Client: The target is a viral peptidase C39 domain-containing protein.

Target sequence: MKPIRHIQQWDQRSCVAACLLMMTDLEVVQELKEGIDGLYKRSGNIHACCSLMSIPARTVNWPAGQWIAEGGIYLVYAVKETEFHALIVDCRGNEPVVYDPARGWGDGEFVWGDPEPGTGQRSLRGSMYLPAIRFTDKNWYTH

Starting binder: GYTFEEVFDLHPDYFIANADYFIGLIKKHLGLDDLDLTPEDLKDPEKKQEFIDLMEEALKKIFN

Predicted starting complex, target first:
């Protein structure tokens, strides 16, 4: 399976952009960060951004939690207080793996399943039905 | 992080396709059984803003 590279977000509002960059092989330089931020905010929806970045993806219209268990790679939203934070969940293996662009900012880690006590971990399993994007490039699913 | 309005604008088709689910969350958590919103209303800018405002209020009750 093709490995996902972790990309740390560069400000409080770049979590979606960082997640999309994880789905590319682009060299992450300052000009690309600025270009993606501008493109993301001007394009009006995430599928337009994915199309312009050549990232095959589709919307998942299932209840939260069920679509994560289907063995794909997903962009999902976690809720922090009243804000939404984008991150990648890789369900291709035996256990889900979380790629959180805020990792390295000192925040608690989001995990699939039950948080371990005393670790500051937060669960991605919630009752609210949130948007999700499944990444569909066949290169993610071969080998 | 993003506000709900920003997430809506990134995923408009998702919210339109699942609007009945989210309208139900609004009614349940805000006690608005007589709310007159339909999925088609989310295409109207004024009704879309009403939906967004109600969802942000409902989210305060769901997650706080």
């Amino acid at each position: 399976m093709k490995p996902i590279r972790h990309i740390q977000q560069w400000d409080q509002r770049s979590c979606v952009a960082a997640c999309l960059l994880m789905m590319t092989d682009l060299e992450v330089v300052q000009e690309l960060k600025e270009g993606i931020d501008g493109l993301y905010k001007r394009s009006g929806n995430i599928h337009a951004c994915c199309s312009l970045m050549s990232i095959p993806a589709r919307t998942v219209n299932w209840p939260a939690g069920q679509w994560i268990a289907e063995g794909g790679i997903y962009l999902v939203y976690a809720v922090k207080e009243t804000e939404f934070h984008a991150l990648i969940v890789d369900c291709r293996g035996n256990e889900p793996v979380v790629y959180d662009p805020a990792r390295g900012w000192g925040d608690g880690e989001f995990v699939w399943g039950d948080p371990e006590p005393g670790t500051g971990q937060r669960s991605l399993r919630g009752s609210m039905y949130l948007p999700a994007i499944r990444f569909t490039d066949k290169n993610w699913y071969t080998h | 992080g993003y506000t709900f309005e920003e997430v809506f604008d990134l995923h408009p088709d998702y919210f339109i396709a699942n609007a009945d689910y989210f309208i139900g969350l609004i009614k349940k958590h805000l006690g608005l059984d007589d709310l007159d919103l339909t999925p088609e209303d989310l295409k109207d800018p004024e009704k879309k803003q009403e939906f967004i405002d109600l969802m942000e209020e409902a989210l305060k009750k769901i997650f706080n």

Consultant: Every structure and binding outcome here comes from computation, and none has been measured.

Client: Binder Leu10 rests against target Tyr40 and Ile46, His11 hydrogen-bonds to target Tyr77, and Asn18 grazes target Asn61. Does L10F+H11R+N18L improve predicted recognition?

Consultant: No, predicted recognition worsens sharply, and the mutant has no reliable placement. Larger side chains at 10 and 11 may crowd the site.

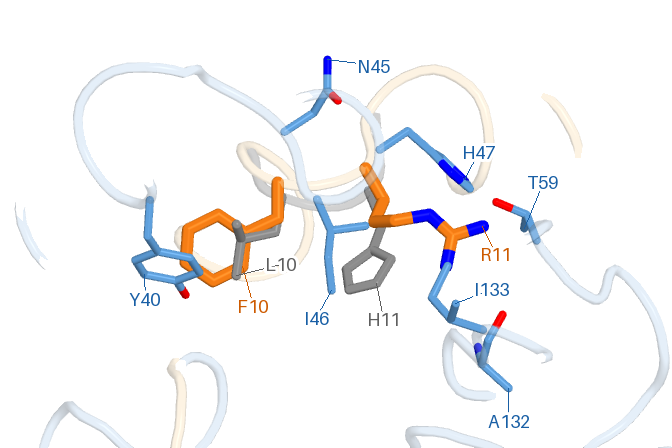
L10F and H11R overlaid on the earlier pose near target Tyr40 and Ile46, with old side chains gray, new ones orange and target residues blue. Only one of the repeated predictions is pictured each time, with dashes for its possible hydrogen bonds; the text counts only contacts that most of the models share.

Client: His11 and Phe15 both touch target Pro131, while Leu59 meets target Phe84 and Met128. Verdict on H11M+F15W+L59G?

Consultant: Strongly detrimental in the prediction, with no dependable pose. Methionine cannot replace histidine's hydrogen bond, and glycine may loosen helix 4.

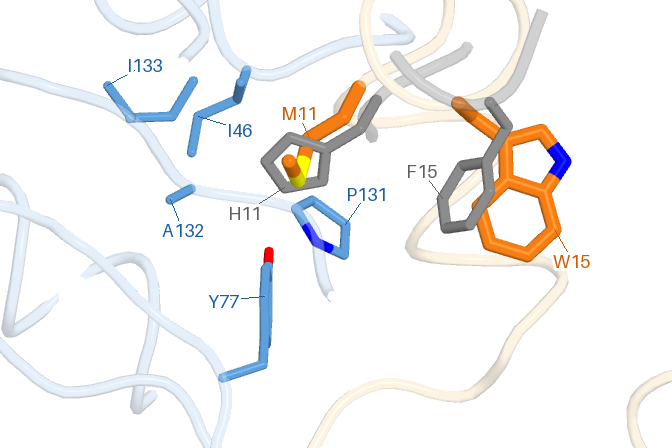
H11M and F15W overlaid on the earlier pose near target Tyr77 and Pro131.

Client: Phe4 and Leu59 contact target Phe84, and Glu6 forms a salt bridge with target Arg13. How does F4Y+E6Y+L59P affect modelled binding strength?

Consultant: Modelled strength falls steeply, and the pose is uncertain. Tyrosine lacks the charge for that bridge, and proline probably disrupts helix 4.

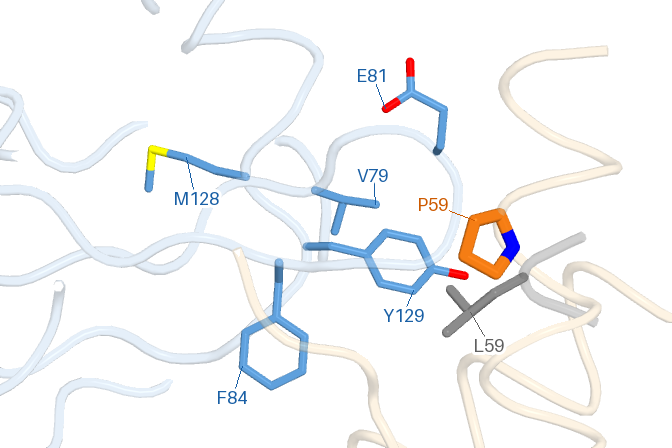
L59P near target Phe84 and Met128.

Client: Tyr2 lies against target Arg13, Cys15, Val16 and Tyr40, Glu6 pairs with that arginine, and Tyr14 touches target Leu130 and Pro131. Does Y2V+E6Y+Y14F improve predicted recognition?

Consultant: No, it is predicted to be far worse, with no trustworthy pose. Giving up both the ring at 2 and the salt bridge may weaken the N-terminal grip.

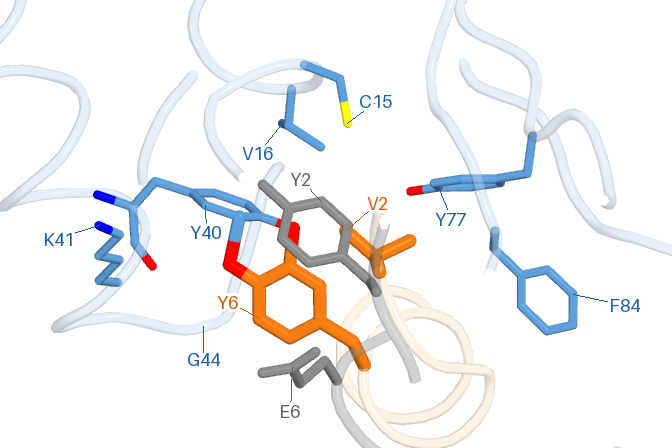
Y2V and E6Y near target Cys15, Val16 and Tyr40.

Client: Tyr2 also hydrogen-bonds to target Tyr40 and the Arg13 backbone, while Phe63 meets target Val79 and Met128. Verdict on Y2I+F63Y?

Consultant: Beneficial as modelled, so this becomes the baseline. Ile2 gives up the ring's contacts but touches target Phe84 and keeps a backbone hydrogen bond to it. Tyr63 retains the same partners, and Leu10 gains target Val16. These contacts do not clearly explain the gain.

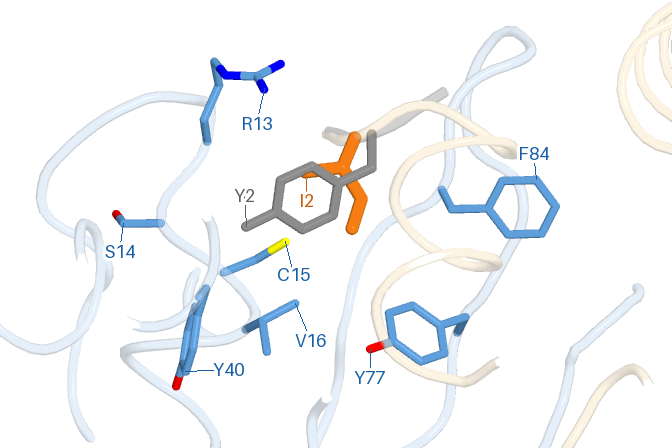
Y2I near target Val16, Tyr40 and Phe84.

Client: Now Ile2 touches target Phe84, Tyr14 meets target Thr59, Leu130 and Ala132, and Tyr63 meets target Val79 and Met128. What does I2F+Y14L+Y63M do to predicted binding strength?

Consultant: Predicted strength increases, and all three edits carry forward. Phe2 regains target Arg13, Cys15, Val16 and Tyr40, Leu14 keeps its predecessor's partners, and Met63 trades target Met128 for Glu81. Refilling the site at 2 and slimming the hydrophobic residue at 14 could both help.

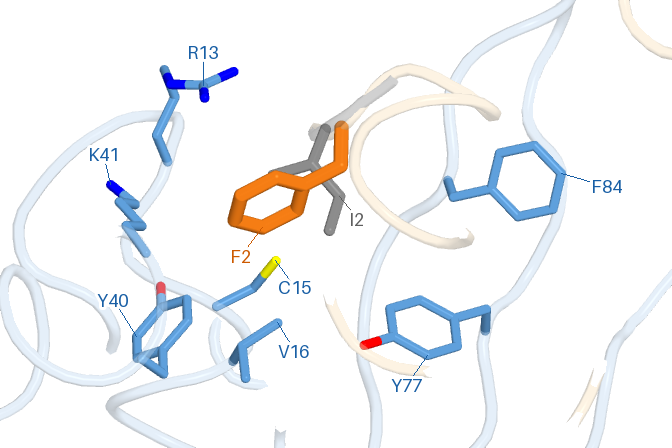
I2F near target Arg13, Cys15, Val16 and Tyr40.

Client: Phe2 and Leu10 share target Val16 and Tyr40, Asp9 brushes target Gly44, and Asn18 hydrogen-bonds to the target's Trp62 backbone. Does F2A+D9Q+L10Y+N18Q improve predicted recognition?

Consultant: No, predicted recognition drops greatly, leaving the pose unresolved. Alanine would vacate the ring's site, while Tyr10 may be too bulky.

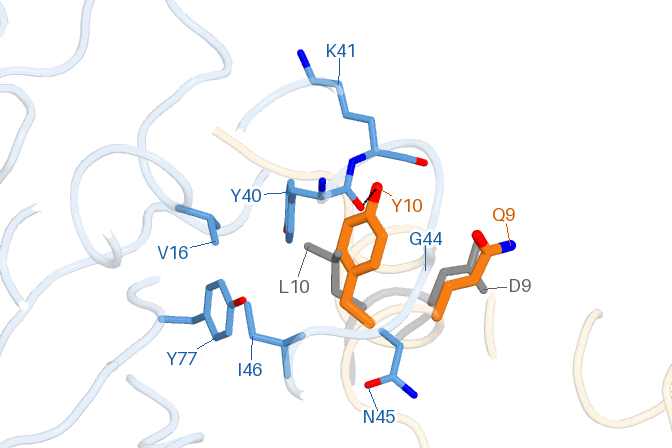
L10Y and D9Q near target Tyr40, Gly44 and Ile46.

Client: Phe2 sits beside target Arg13 and Tyr40, and Leu14 against target Thr59, Leu130 and Ala132. Verdict on F2Y+L14Y?

Consultant: Very detrimental, by the prediction. Tyr2 adds hydrogen bonds to both those neighbours, but Tyr14 shifts toward target Asn61 and Pro131, and binder Asp13 loses hydrogen bonds to target His47 and Thr59. The larger ring may displace the start of helix 2.

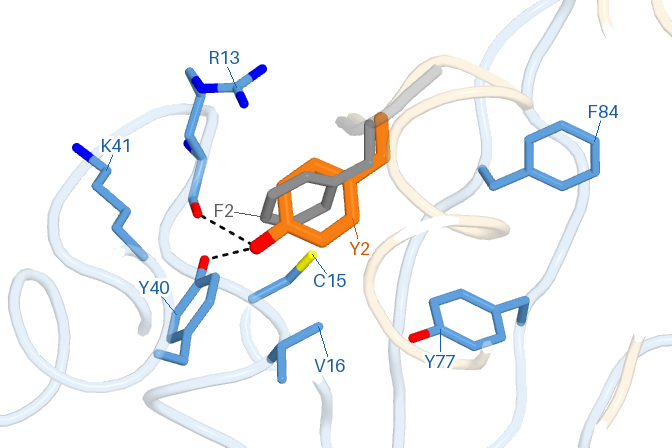
F2Y near target Arg13 and Tyr40.

Client: Phe2 has those same neighbours, and Met63 touches target Val79 and Glu81. How does F2Y+M63Y affect computed binding strength?

Consultant: Computed strength decreases, though less severely. Tyr2 bonds to the target's Arg13 backbone but loses Tyr40, and Tyr63 swaps target Glu81 for Thr82. The milder decline suggests that Tyr14 contributed to the previous one.

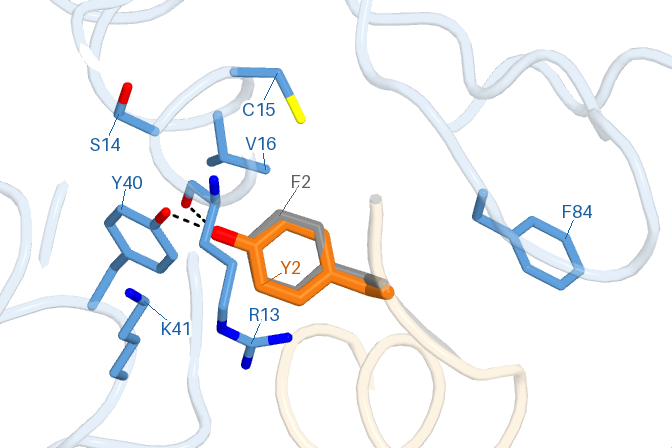
F2Y near target Arg13, Cys15 and Val16.

Client: Leu14 contacts target Leu130 and Ala132, and Leu59 target Phe84 and Met128. Asp9 and Lys60 only skim the target. Does D9S+L14R+L59F+K60R improve predicted recognition?

Consultant: No, predicted recognition is much poorer, with no credible placement. Arginine brings charge to a hydrophobic patch, and Phe59 may not fit.

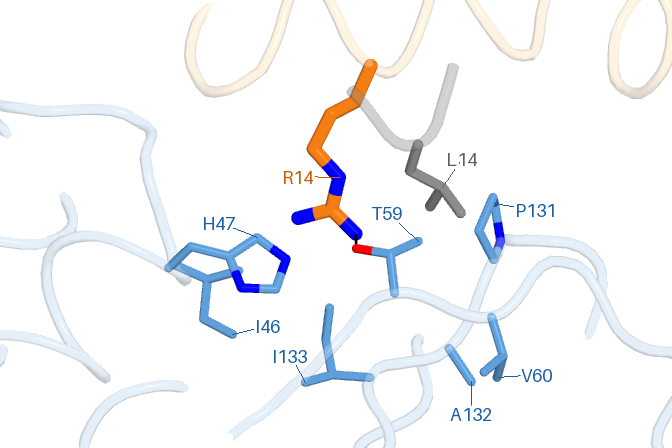
L14R near target Thr59, Pro131 and Ala132.

Client: Ile62 rests on target Met128, which Leu25 hardly reaches. Verdict on L25F+I62A?

Consultant: About neutral in the prediction, so the baseline stays. Phe25 now meets that methionine, while Ala62 and Leu59 fall away from it. The gain and losses may cancel.

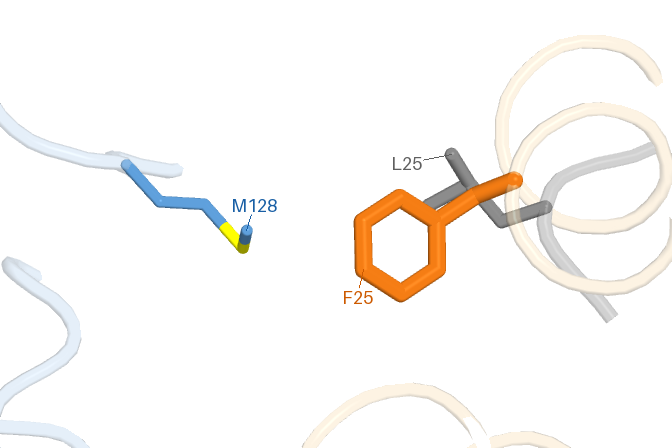
L25F beside target Met128.

Client: Phe2 and Leu10 touch target Val16 and Tyr40, and Leu10 makes a backbone hydrogen bond with target Ile46. Val7 meets target Tyr77 and Phe84, and Met63 target Val79 and Glu81. What does F2Y+V7M+L10A+M63Y do to predicted binding strength?

Consultant: Predicted strength increases, making this the baseline. Tyr2 bonds to the target's Arg13 backbone, Met7 keeps valine's partners, Ala10 touches only target Gly44, and Tyr63 keeps Val79. Binder Phe15 gains target Phe84, and Asn18 gains target Pro63 and Ala64. Since F2Y+M63Y alone fared worse, V7M+L10A makes the difference as a pair. A longer side chain at 7 with a shorter one at 10 may let helix 1 seat better.

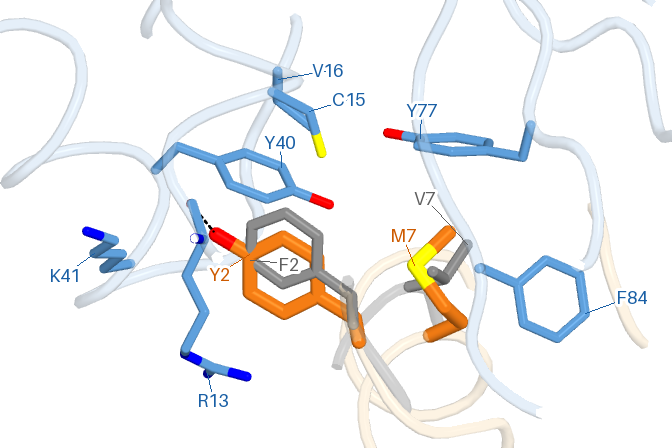
F2Y and V7M near target Tyr40, Tyr77 and Phe84.

Client: Phe4 leans on target Phe84, Ala10 on target Gly44, and Leu59 on target Thr82 and Met128. Does F4L+A10T+L59Q improve predicted recognition?

Consultant: No, predicted recognition deteriorates badly, and no pose is convincing. Losing an aromatic contact and making Leu59 polar could both erode hydrophobic packing.

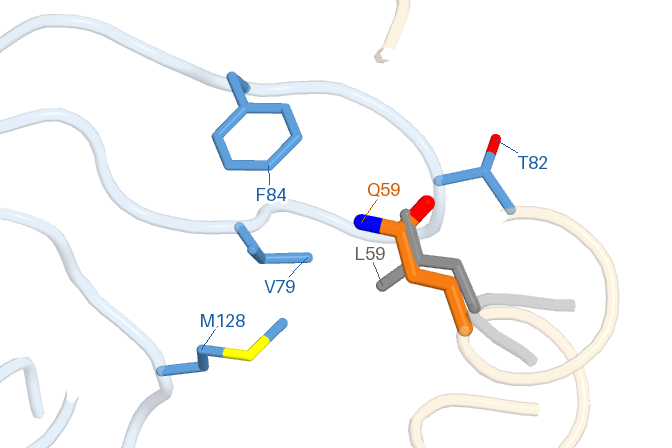
L59Q near target Thr82 and Met128.

Client: Gly1 hydrogen-bonds through its backbone to target Gln12 and Arg13, Ala10 touches target Gly44, and Met55 has no lasting target contact. Verdict on G1R+A10V+M55Q?

Consultant: Predicted to be highly detrimental, with an uncertain pose. Like threonine, valine branches close to the backbone and may fit poorly at 10, though neither edit comes alone.

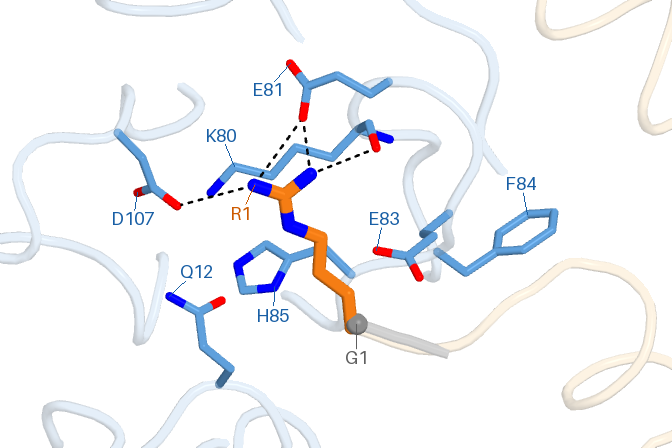
G1R near target Gln12, Lys80 and Glu83.

Client: Leu14 sits on target Leu130 and Ala132, and Lys60 grazes target Thr82. How does L14Y+K60N affect modelled binding strength?

Consultant: Modelled strength decreases greatly. Asn60 stays peripheral, while Tyr14 reaches target Asn61, Tyr129 and Pro131. Binder His11 loses target Ile46 and its bond to Tyr77, and Phe15 loses target Phe84. The ring seems to win contacts at its neighbours' expense.

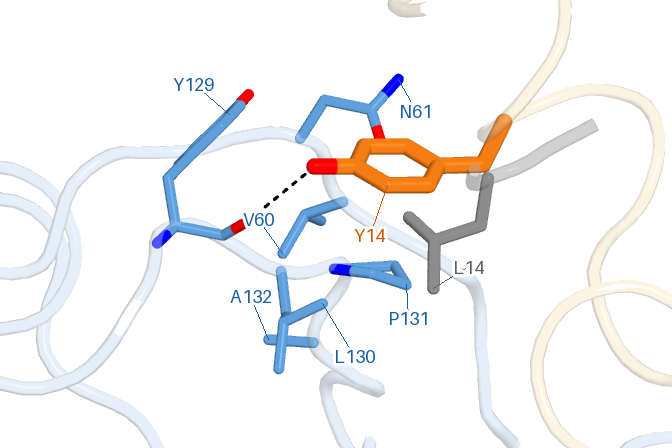
L14Y near target Asn61, Tyr129 and Pro131.

Client: Gly1 bonds to target Gln12 and Arg13, and Met7 meets target Tyr77 and Phe84. Lys60 skims the target, and Asn64 makes no steady contact. Does G1L+M7I+K60Y+N64H improve predicted recognition?

Consultant: No, predicted recognition worsens greatly. Leu1 adds target Lys80, Glu83 and His85, Ile7 keeps the same partners, and Tyr60 and His64 remain marginal. However, binder Phe15, Asn18 and Tyr21 lose target Phe84, Leu130 and Met128, respectively, suggesting that helix 2 sits less well.

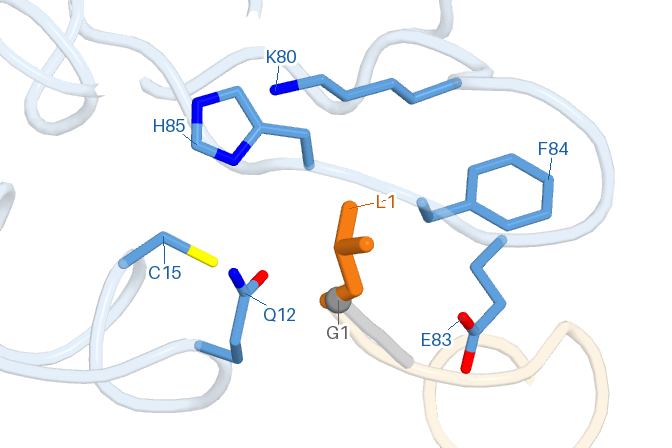
G1L near target Lys80, Glu83 and His85.

Client: Gly1 bonds to target Gln12, Tyr2 to target Arg13, and His11 to target Tyr40 and Tyr77. Asp34 has no stable target partner. Verdict on G1S+Y2I+H11F+D34T?

Consultant: Severely detrimental as computed, without a reliable pose. Ile2 appeared in an earlier improvement, so suspicion falls more on Phe11, which cannot make histidine's side-chain hydrogen bonds.

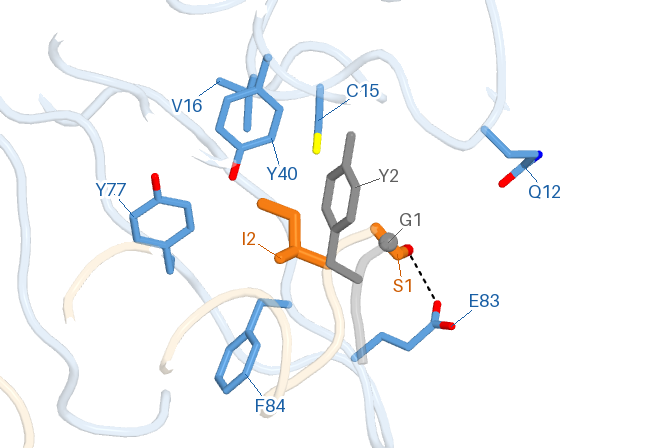
Y2I and G1S near target Gln12, Tyr40 and Phe84.

Client: Leu14 touches target Leu130 and Ala132, while Asn18 nestles against target Pro63 and Leu130 and bonds to the Ala64 backbone. What does L14Y+N18K do to predicted binding strength?

Consultant: Predicted strength drops sharply. Tyr14 trades target Ala132 for Pro131, Lys18 merely brushes target Asn61, and Phe15 loses target Phe84 and Leu130. Both larger side chains may push helix 2 out of position.

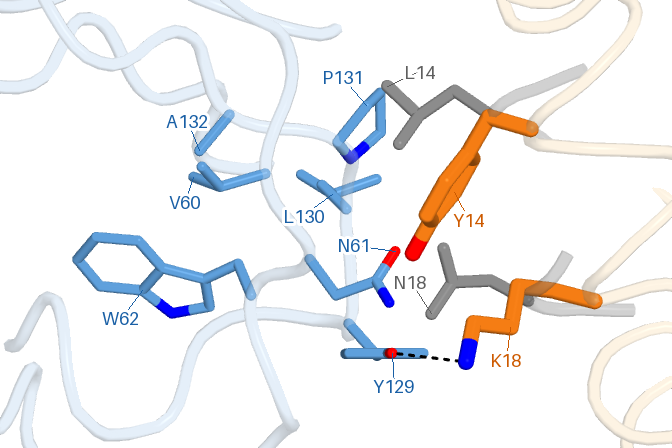
L14Y and N18K near target Asn61, Leu130 and Pro131.

Client: Tyr2 contacts target Arg13, Cys15 and Tyr40, Phe15 meets target Phe84 and Leu130, and Tyr21 and Leu59 share target Met128. Does Y2K+F15L+Y21H+L59E improve predicted recognition?

Consultant: No, predicted recognition is far worse, and the placement is unclear. Charges at 2 and 59 probably suit these largely nonpolar contacts poorly.

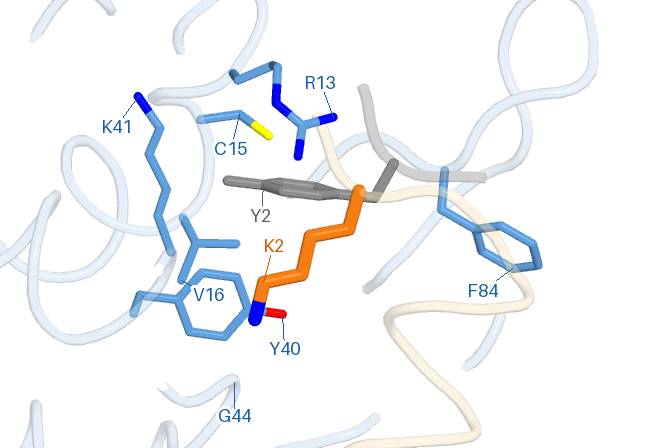
Y2K overlaid on the earlier pose near target Arg13 and Tyr40.

Client: Which design is best overall?

Consultant: The F2Y+V7M+L10A+M63Y mutant, which differs from the start by V7M+L10A+Y14L+F63Y. It is predicted to bind far better than the start, with a confidently modelled interface.

Final binder: GYTFEEMFDAHPDLFIANADYFIGLIKKHLGLDDLDLTPEDLKDPEKKQEFIDLMEEALKKIYN

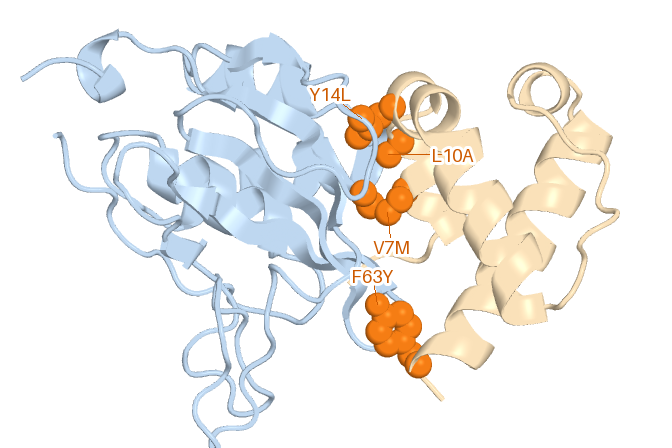
The final complex, with the target pale blue, the binder pale orange and side chains that differ from the start as orange spheres.

Client: What does this target want from a binder?

Consultant: The predictions favor an N-terminus whose backbone hydrogen-bonds to target Gln12 and Phe84, with tyrosine or phenylalanine at 2, although isoleucine can serve. Glu6 pairs with target Arg13, and His11 bonds to target Tyr40 and Tyr77. Binder Phe4, Met7 and Phe15 surround target Phe84, with Met7 best accompanied by a small Ala10. Along helix 2, they favor Leu14 against target Leu130 and Ala132, Asn18 at the target's Ala64 backbone, and Tyr21 on target Met128. In helix 4, Leu59 also covers that methionine, and Tyr63 meets target Val79.

They disfavor replacing His11 or Leu59, aromatic or beta-branched residues at 10, tyrosine or arginine at 14, and charges on hydrophobic patches. Those warnings are inferences from combined edits. Extra contacts at one position seem to help little when they unseat its neighbours.